# Designing a nanobody against 4a-hydroxytetrahydrobiopterin dehydratase

A leucine near the end of a helix stands out on this target, the 4a-hydroxytetrahydrobiopterin dehydratase of Cytophagia. The starting nanobody gathers a phenylalanine, a tyrosine and an alanine around it, while making hydrogen bonds to a glutamate one turn away. All structures and outcomes here are computed predictions, untested in the lab.

Target sequence: MMWETKENKLYKKFKFADFTQAIKFINQIAELANLVNHHPSILNNYNVVEIWLCTHDDNNQITAKDHELANMINEIK

Starting nanobody: QVQLVESGGGLVQAGGSLRLACIASGRTDSIELYAWFRQAPGKEREFVAAIFWSSGNAYYGESVKGRFTISRDNAKNTVYLQMNRLKPEDTAVYFCAALENVGTDARIAENYTFWGQGTQVTVSS

Predicted starting complex, target first:
């Protein structure tokens, strides 16, 4: 599933084998977000992680920062 | 009050390898992230790689991904940059840098407070 546009945000849903793998993924996202100083909205239910990206400083629009972070998240294994 | 000292630079032929070291001393317990930057003549400092100290997870600039490896030795307070398959384009002064808190874009050199003196890497064709 590729990133899609939902309500003026980039959105993607990820599913894992269990909760431990979902949390491991979230922790890797946290490091990436801190590295580039751009942070997503994250929702986790057991083995499912949902991500929303937008840029608050620019009227909650999708910007190049959002696309960059989305690409980096895609490279997490 | 963090001091960073680089070593391991030198002259190497294209295709060769070098390993840089950065020894950290002083009040290092608050450092969250170490990074390598490089600066070629007439250019701005370019992000090379970063490592989060506690996790050991590494992040790379596109131009070095797959060729360079950043790593750490907790016991020696040392960060390494293993540089393989070196190209003439890799010629630069390489700087070690450190951040206490990652609250800014860590790929931007201007956001770093602590810097080493730099070590020259020269790759001949």
């Amino acid at each position: 599933m590729m990133w899609e546009t939902k309500e003026n945000k980039l959105y993607k849903k990820f599913k894992f084998a269990d909760f431990t793998q979902a949390i491991k993924f979230i922790n890797q996202i946290a490091e990436l977000a801190n590295l580039v100083n751009h942070h997503p909205s994250i929702l986790n239910n057991y083995n499912v992680v949902e991500i929303w990206l937008c840029t608050h400083d620019d009227n909650n629009q999708i910007t190049a920062k959002d696309h960059e972070l989305a690409n980096m998240i895609n490279e997490i294994k | 009050q963090v001091q960073l000292v680089e070593s391991g630079g030198g002259l190497v032929q294209a295709g060769g390898s070098l390993r840089l070291a950065c020894i950290a001393s002083g009040r290092t317990d608050s450092i969250e992230l170490y990074a390598w930057f490089r600066q070629a003549p007439g250019k701005e400092r370019e992000f090379v790689a970063a490592i989060f100290w506690s996790s050991g997870n590494a992040y790379y600039g596109e131009s070095v991904k797959g060729r360079f490896t950043i790593s750490r030795d907790n016991a020696k307070n040392t960060v390494y940059l293993q540089m393989n398959r070196l190209k003439p384009e890799d010629t630069a002064v390489y700087f070690c840098a450190a951040l206490e808190n990652v609250g800014t874009d860590a790929r931007i050199a201007e956001n770093y407070t602590f810097w080493g003196q730099g070590t020259q890497v020269t790759v001949s064709s």

That pair is the target's Leu35 and Glu31. Numbering runs sequentially along each chain, not by an antibody scheme. Mutations are always in the nanobody, whose binding loops are CDR1, CDR2 and CDR3. Each variant is built from and compared with the parent, the best design so far.

1. What do Glu32Lys and Val102Leu do? Glu32 in CDR1 has no steady target contact, while Val102 in CDR3 rests against target Asn34. Result: Computed binding goes up, and this variant becomes the parent. Leu102 keeps the Asn34 contact, and Lys32 finds no steady partner. The longer leucine may cover Asn34 better, though the charge reversal could also contribute.

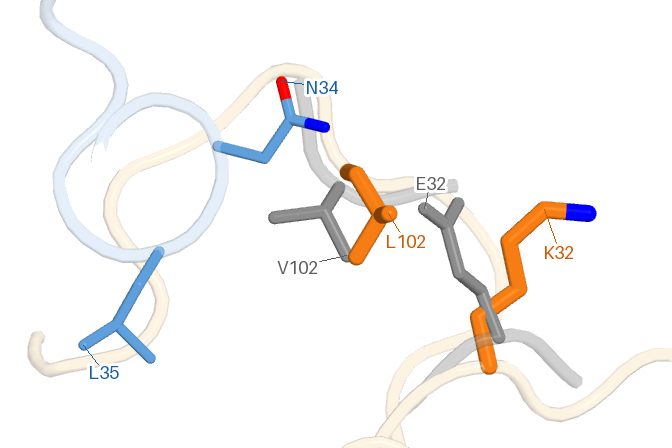
Val102Leu and Glu32Lys with target Asn34 and Leu35, showing old side chains in gray, new ones in orange and target residues in blue. Here and below, any dashes link polar atoms that lie close in one sampled model; the text follows the consensus of the predictions, so the two can differ.

2. How about Phe52Ile with Thr104Gln? Phe52 in CDR2 lies against target Glu31 and Leu35, and Thr104 in CDR3 grazes target Asn34, Leu35 and Asn37. Result: The pair is predicted to be strongly deleterious. No reliable binding pose emerges, perhaps because branched isoleucine cannot replace a broad, flat ring.

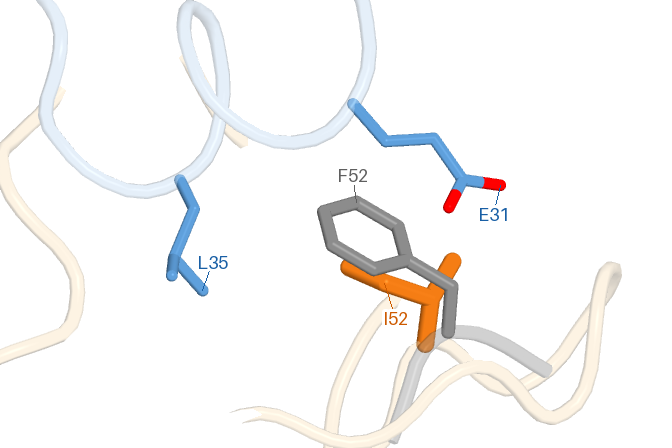
Phe52Ile beside target Glu31 and Leu35.

3. What if Phe52His accompanies Ala106Val? Both original residues touch target Leu35, and Ala106 in CDR3 also shares a backbone-to-backbone hydrogen bond with it. Result: This is a much poorer predicted binder, with no dependable placement. Histidine may be too polar for the leucine, or valine may crowd the closely paired backbones.

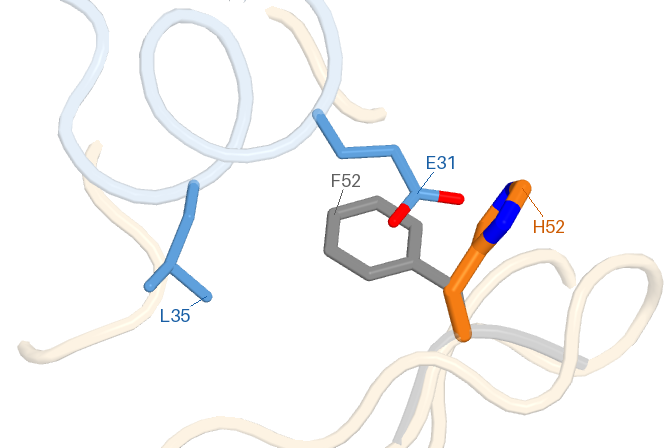
Phe52His laid onto the parent's pose, with target Glu31 and Leu35.

4. What follows from Ser55Ala and Gly103Ile? Ser55 in CDR2 hydrogen-bonds to target Glu31, and the backbone of Gly103 in CDR3 bonds to target Asn37. Result: Computed binding drops sharply, leaving the pose uncertain. Alanine has no hydroxyl to offer Glu31, and isoleucine may resist a backbone shape that glycine adopts easily.

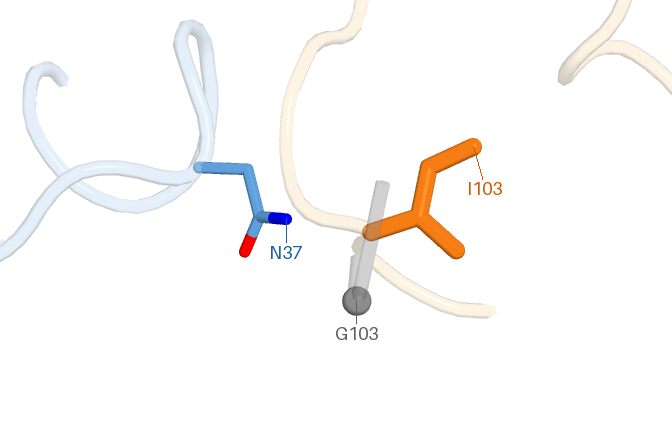
Gly103Ile laid onto the parent's pose, with target Asn37.

5. How do Leu102Asn and Gly103Tyr fare? These neighbors contact target Asn34 and Asn37, respectively. Result: The variant is a poorer predicted binder. Asn102 makes no steady contact, and Tyr103 only brushes the two target asparagines, without the backbone hydrogen bond. Either loss could account for the decline.

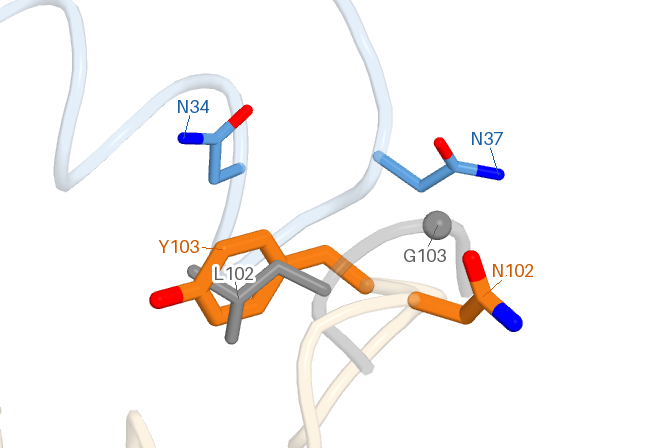
Leu102Asn and Gly103Tyr with target Asn34 and Asn37.

6. What happens with Phe52Leu and Arg107Asp? Phe52 covers target Glu31 and Leu35, while Arg107 in CDR3 leans on target Val36 and forms a salt bridge with target Glu68. Result: Computed binding falls steeply, and no trustworthy complex is modelled. Aspartate would probably repel Glu68, and losing the aromatic ring may add to the cost.

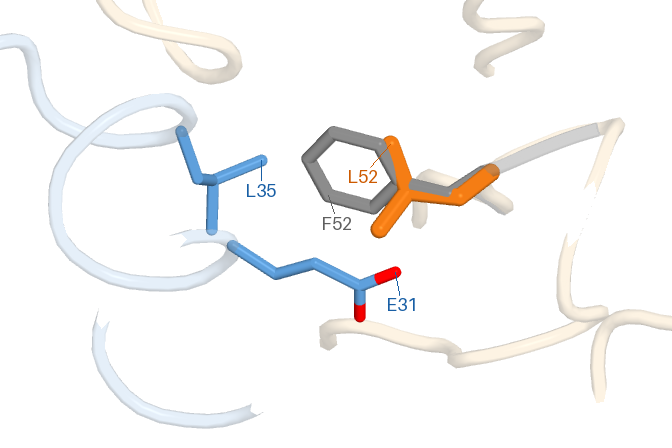
Phe52Leu laid onto the parent's pose, with target Glu31 and Leu35.

7. What about Thr104Pro and Asp105Asn in CDR3? Thr104 skims the site, and Asp105 sits against target Val36. Result: The combination is predicted to be deleterious. Pro104 still touches lightly, Asn105 keeps its contact and adds a hydrogen bond to Val36's backbone, and binder Tyr59 gains packing against target Glu31. These contacts do not explain the decline.

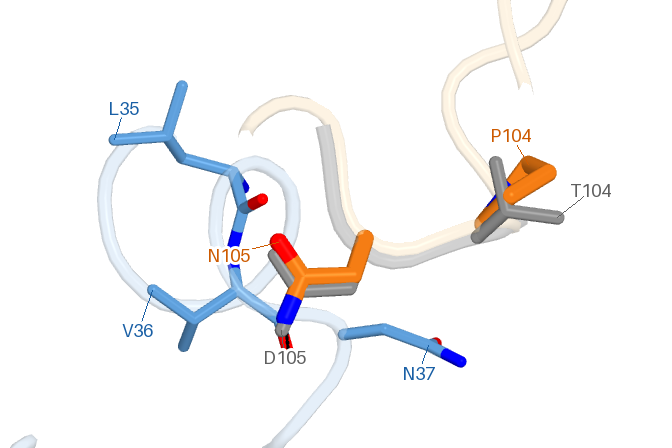
Asp105Asn and Thr104Pro with target Leu35, Val36 and Asn37.

8. Where do Ser54Arg and Leu102Trp lead? Ser54 in CDR2 has no steady partner, and Leu102 lies against target Asn34. Result: Computed binding goes up substantially, making this the new parent. Trp102 stays on Asn34, and Arg54 makes no lasting contact. Binder Leu33 now reaches target Leu35, while binder Tyr59 meets target Met72, giving up its hydrogen bond to target Glu31 and its contact with target Leu32. The broad indole may cover Asn34 better and reseat the nanobody, although a contribution from Arg54 cannot be excluded.

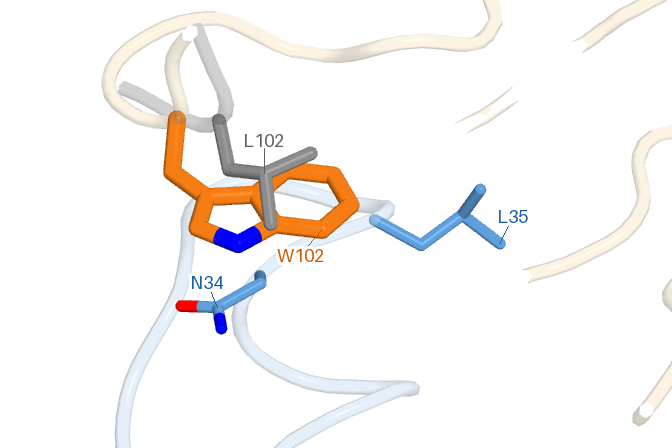
Leu102Trp beside target Asn34 and Leu35.

9. What comes of Asn57Gly and Asp105Glu? Asn57 in CDR2 hydrogen-bonds to target Glu31, and Asp105 touches target Val36. Result: Computed binding goes down. Glu105 retains its contact, but Gly57 hardly reaches Glu31. Binder Tyr59 shifts from target Met72 back to Glu31 and Leu32, and binder Leu33 leaves target Leu35. Losing the asparagine's hydrogen bond is one plausible cause.

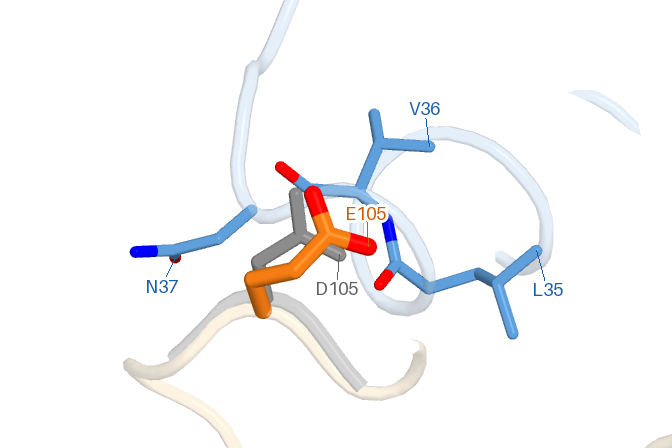
Asp105Glu with target Leu35, Val36 and Asn37.

10. How does Trp102Leu combine with Gly103Glu? Trp102 covers target Asn34, next to Gly103's backbone bond to target Asn37. Result: The variant is a far poorer predicted binder. Leu102 still meets Asn34, but Glu103 loses the bond, and binder Leu33 and Tyr59 part from target Leu35 and Met72, respectively. The smaller side chain at 102 and the loss of glycine may both matter.

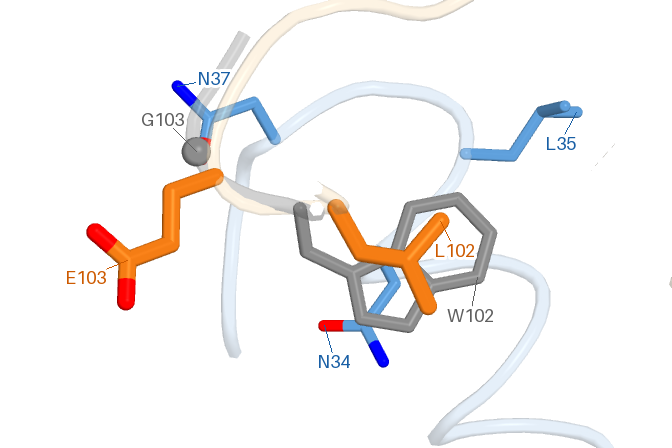
Trp102Leu and Gly103Glu with target Asn34, Leu35 and Asn37.

11. What if Ser55Ala is paired with Asp105Ser? Ser55 donates a hydrogen bond to target Glu31, and Asp105 rests on target Val36. Result: A large drop in computed binding follows, with no convincing pose. Both variants containing Ala55 fare badly, hinting that the hydroxyl matters, though neither isolates it.

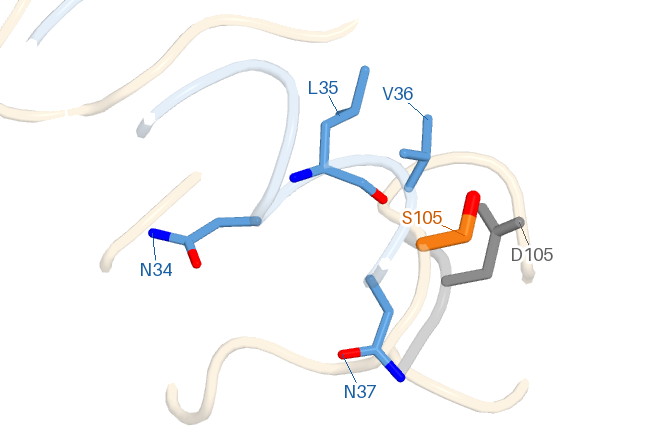
Asp105Ser laid onto the parent's pose, with target Asn34, Leu35, Val36 and Asn37.

12. What is the effect of Ser55Pro and Trp102Arg? The original residues engage target Glu31 and Asn34, respectively. Result: These mutations are predicted to be highly deleterious, and the nanobody cannot be placed reliably. Proline cannot donate a hydrogen bond, and flexible, charged arginine is probably a poor substitute for a rigid indole.

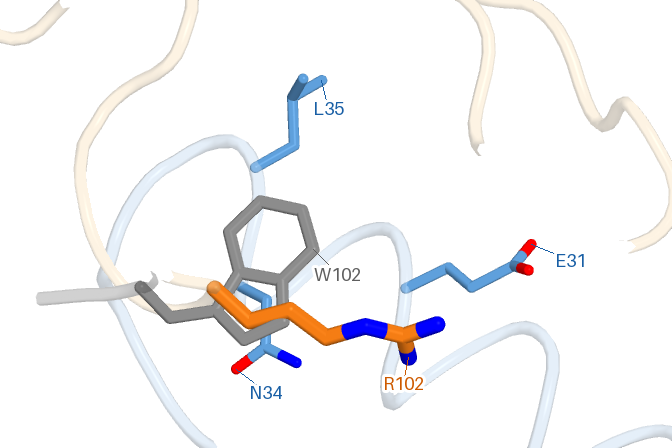
Trp102Arg laid onto the parent's pose, with target Glu31, Asn34 and Leu35.

13. How about Ser55Asp with Arg107Pro? Ser55 bonds to target Glu31, while Arg107 pairs with target Glu68 and, in this parent, lies across target Leu35 and Val36. Result: Computed binding plunges, and the pose is unresolved. Both glutamate interactions probably suffer, since aspartate brings a like charge toward one and proline cannot form a salt bridge with the other.

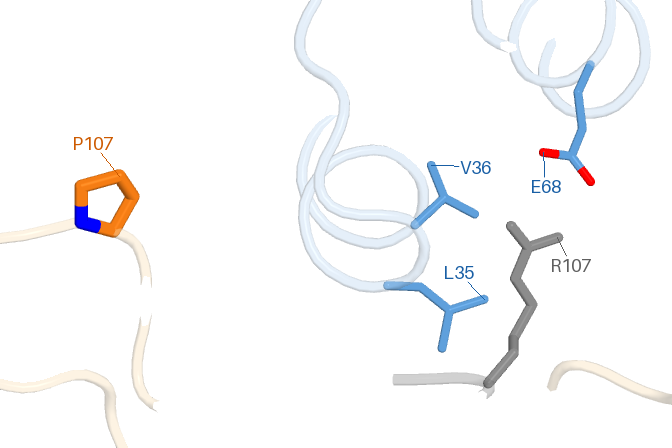
Arg107Pro laid onto the parent's pose, with target Leu35, Val36 and Glu68.

14. What do Thr104Asn and Asp105Tyr bring? Thr104 lightly touches target Asn34, Leu35 and Asn37, and Asp105 meets target Val36. Result: This is a much poorer predicted binder. Without a reliable pose the cause is unclear, but tyrosine may be too bulky for this part of the loop.

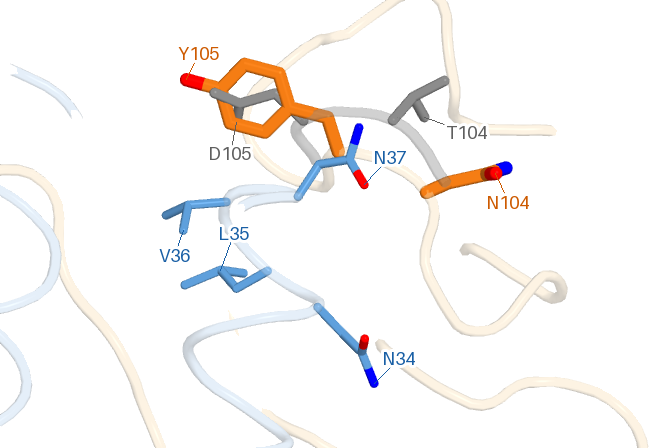
Asp105Tyr and Thr104Asn with target Asn34, Leu35, Val36 and Asn37.

15. What happens when Trp102Val joins Thr104Pro? Trp102 lies on target Asn34, which Thr104 only grazes. Result: Computed binding goes down sharply. Both new residues keep similar contacts, yet binder Gly103 loses its bond to target Asn37, and binder Leu33 and Tyr59 let go of target Leu35 and Met72. Valine offers less surface, and proline may distort the loop.

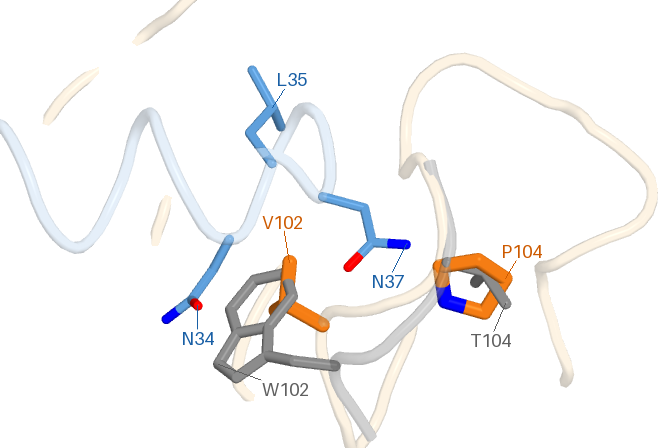
Trp102Val and Thr104Pro with target Asn34, Leu35 and Asn37.

16. How does Asn57Ser fare alongside Thr104Pro? Asn57 bonds to target Glu31, and Thr104 brushes target Asn34, Leu35 and Asn37. Result: The pair is predicted to be strongly deleterious. Ser57 preserves its hydrogen bond, but binder Gly103 loses its own to Asn37, and binder Asp105 and Arg107 no longer pack against target Val36. With the losses clustered in CDR3, proline's rigid backbone is the likelier cause.

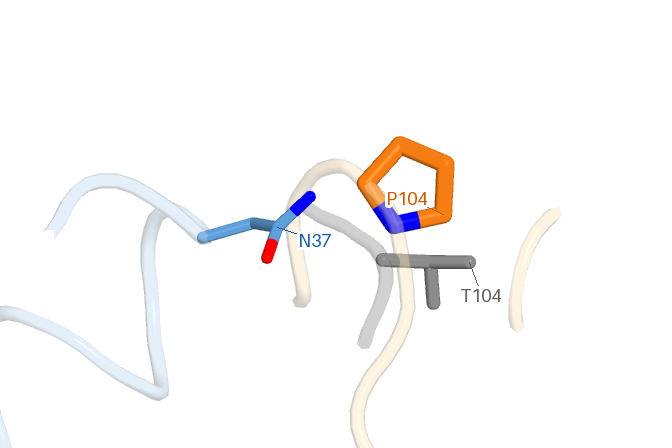
Thr104Pro beside target Asn37.

17. What about two tyrosines, Thr104Tyr and Asp105Tyr? They replace a glancing contact with the site and closer packing against target Val36. Result: Computed binding falls a long way, with no credible pose. As in variant 14, added bulk may keep CDR3 from settling onto the target.

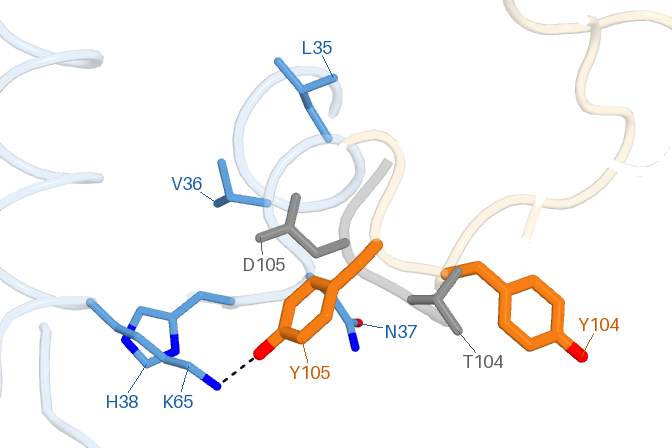
Asp105Tyr and Thr104Tyr with the target's Leu35, Val36, Asn37, His38 and Lys65.

18. What follows from Ser55Arg and Thr104Gln? Ser55 bonds to target Glu31, while Thr104 makes only faint contact. Result: The variant is a far poorer predicted binder, and its placement is uncertain. Arginine complements glutamate in charge but may not fit where serine does, and Gln104 could share the blame.

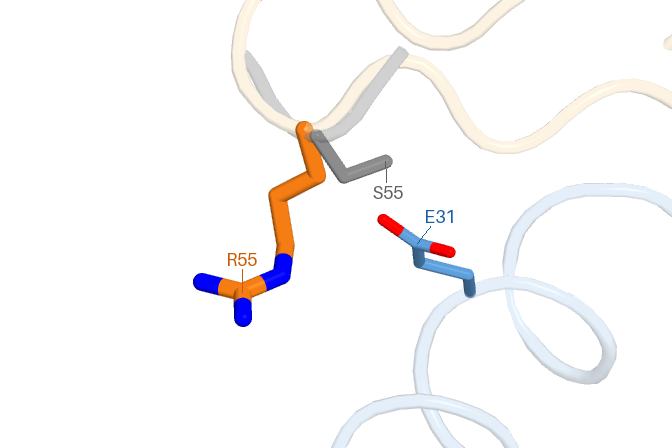
Ser55Arg laid onto the parent's pose, with target Glu31.

19. How do Trp102Val and Thr104Val perform? Trp102 covers target Asn34, and Thr104 skims that residue and its neighbors. Result: Computed binding drops heavily. The valines touch the same target residues, but binder Leu33 leaves target Leu35, and binder Tyr59 trades target Met72 for Glu31 and Leu32. Since valine resembles threonine in shape, the missing indole seems the likelier cause, though threonine's hydroxyl may also count.

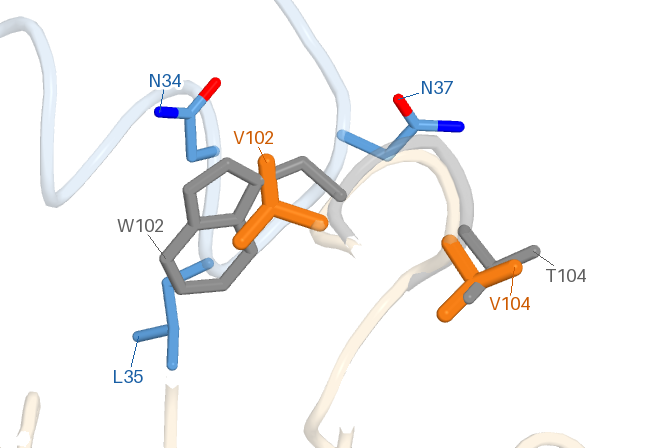
Thr104Val and Trp102Val with target Asn34, Leu35 and Asn37.

The best design overall is variant 8, which carries Glu32Lys, Ser54Arg and Val102Trp relative to the start. It is a far better predicted binder than the starting nanobody, and its interface is modelled with moderate confidence.

Final sequence: QVQLVESGGGLVQAGGSLRLACIASGRTDSIKLYAWFRQAPGKEREFVAAIFWRSGNAYYGESVKGRFTISRDNAKNTVYLQMNRLKPEDTAVYFCAALENWGTDARIAENYTFWGQGTQVTVSS

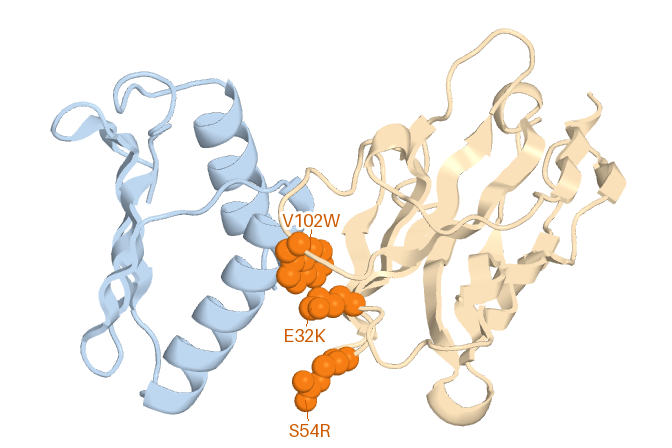
The final complex, with the target in pale blue, the nanobody in pale orange and side chains that differ from the start as orange spheres.

So what does this target want? Because the mutations come in pairs, preferences at single positions remain inferences. The predictions favor a large aromatic side chain, tryptophan, at binder position 102 against target Asn34. They also favor hydrophobic cover for target Leu35, supplied by binder Leu33, the rings of Phe52 and Tyr59, and a small Ala106 that lets the backbones meet.

Around that core, the predictions favor short, neutral hydrogen-bond donors, Ser55 and Asn57, facing target Glu31. Positive charges suit the other glutamates, with binder Arg107 opposite target Glu68 and the binder's unvaried framework Lys65 opposite target Glu75. CDR3 fares best with Gly103 bonding to target Asn37, Thr104 left in place and a compact Asp105 against target Val36. The changes to avoid, as modelled, are shrinking Trp102, replacing Phe52, Ser55 or Gly103, removing the positive charge at 107, and putting proline at 104 or bulky rings at 104 and 105.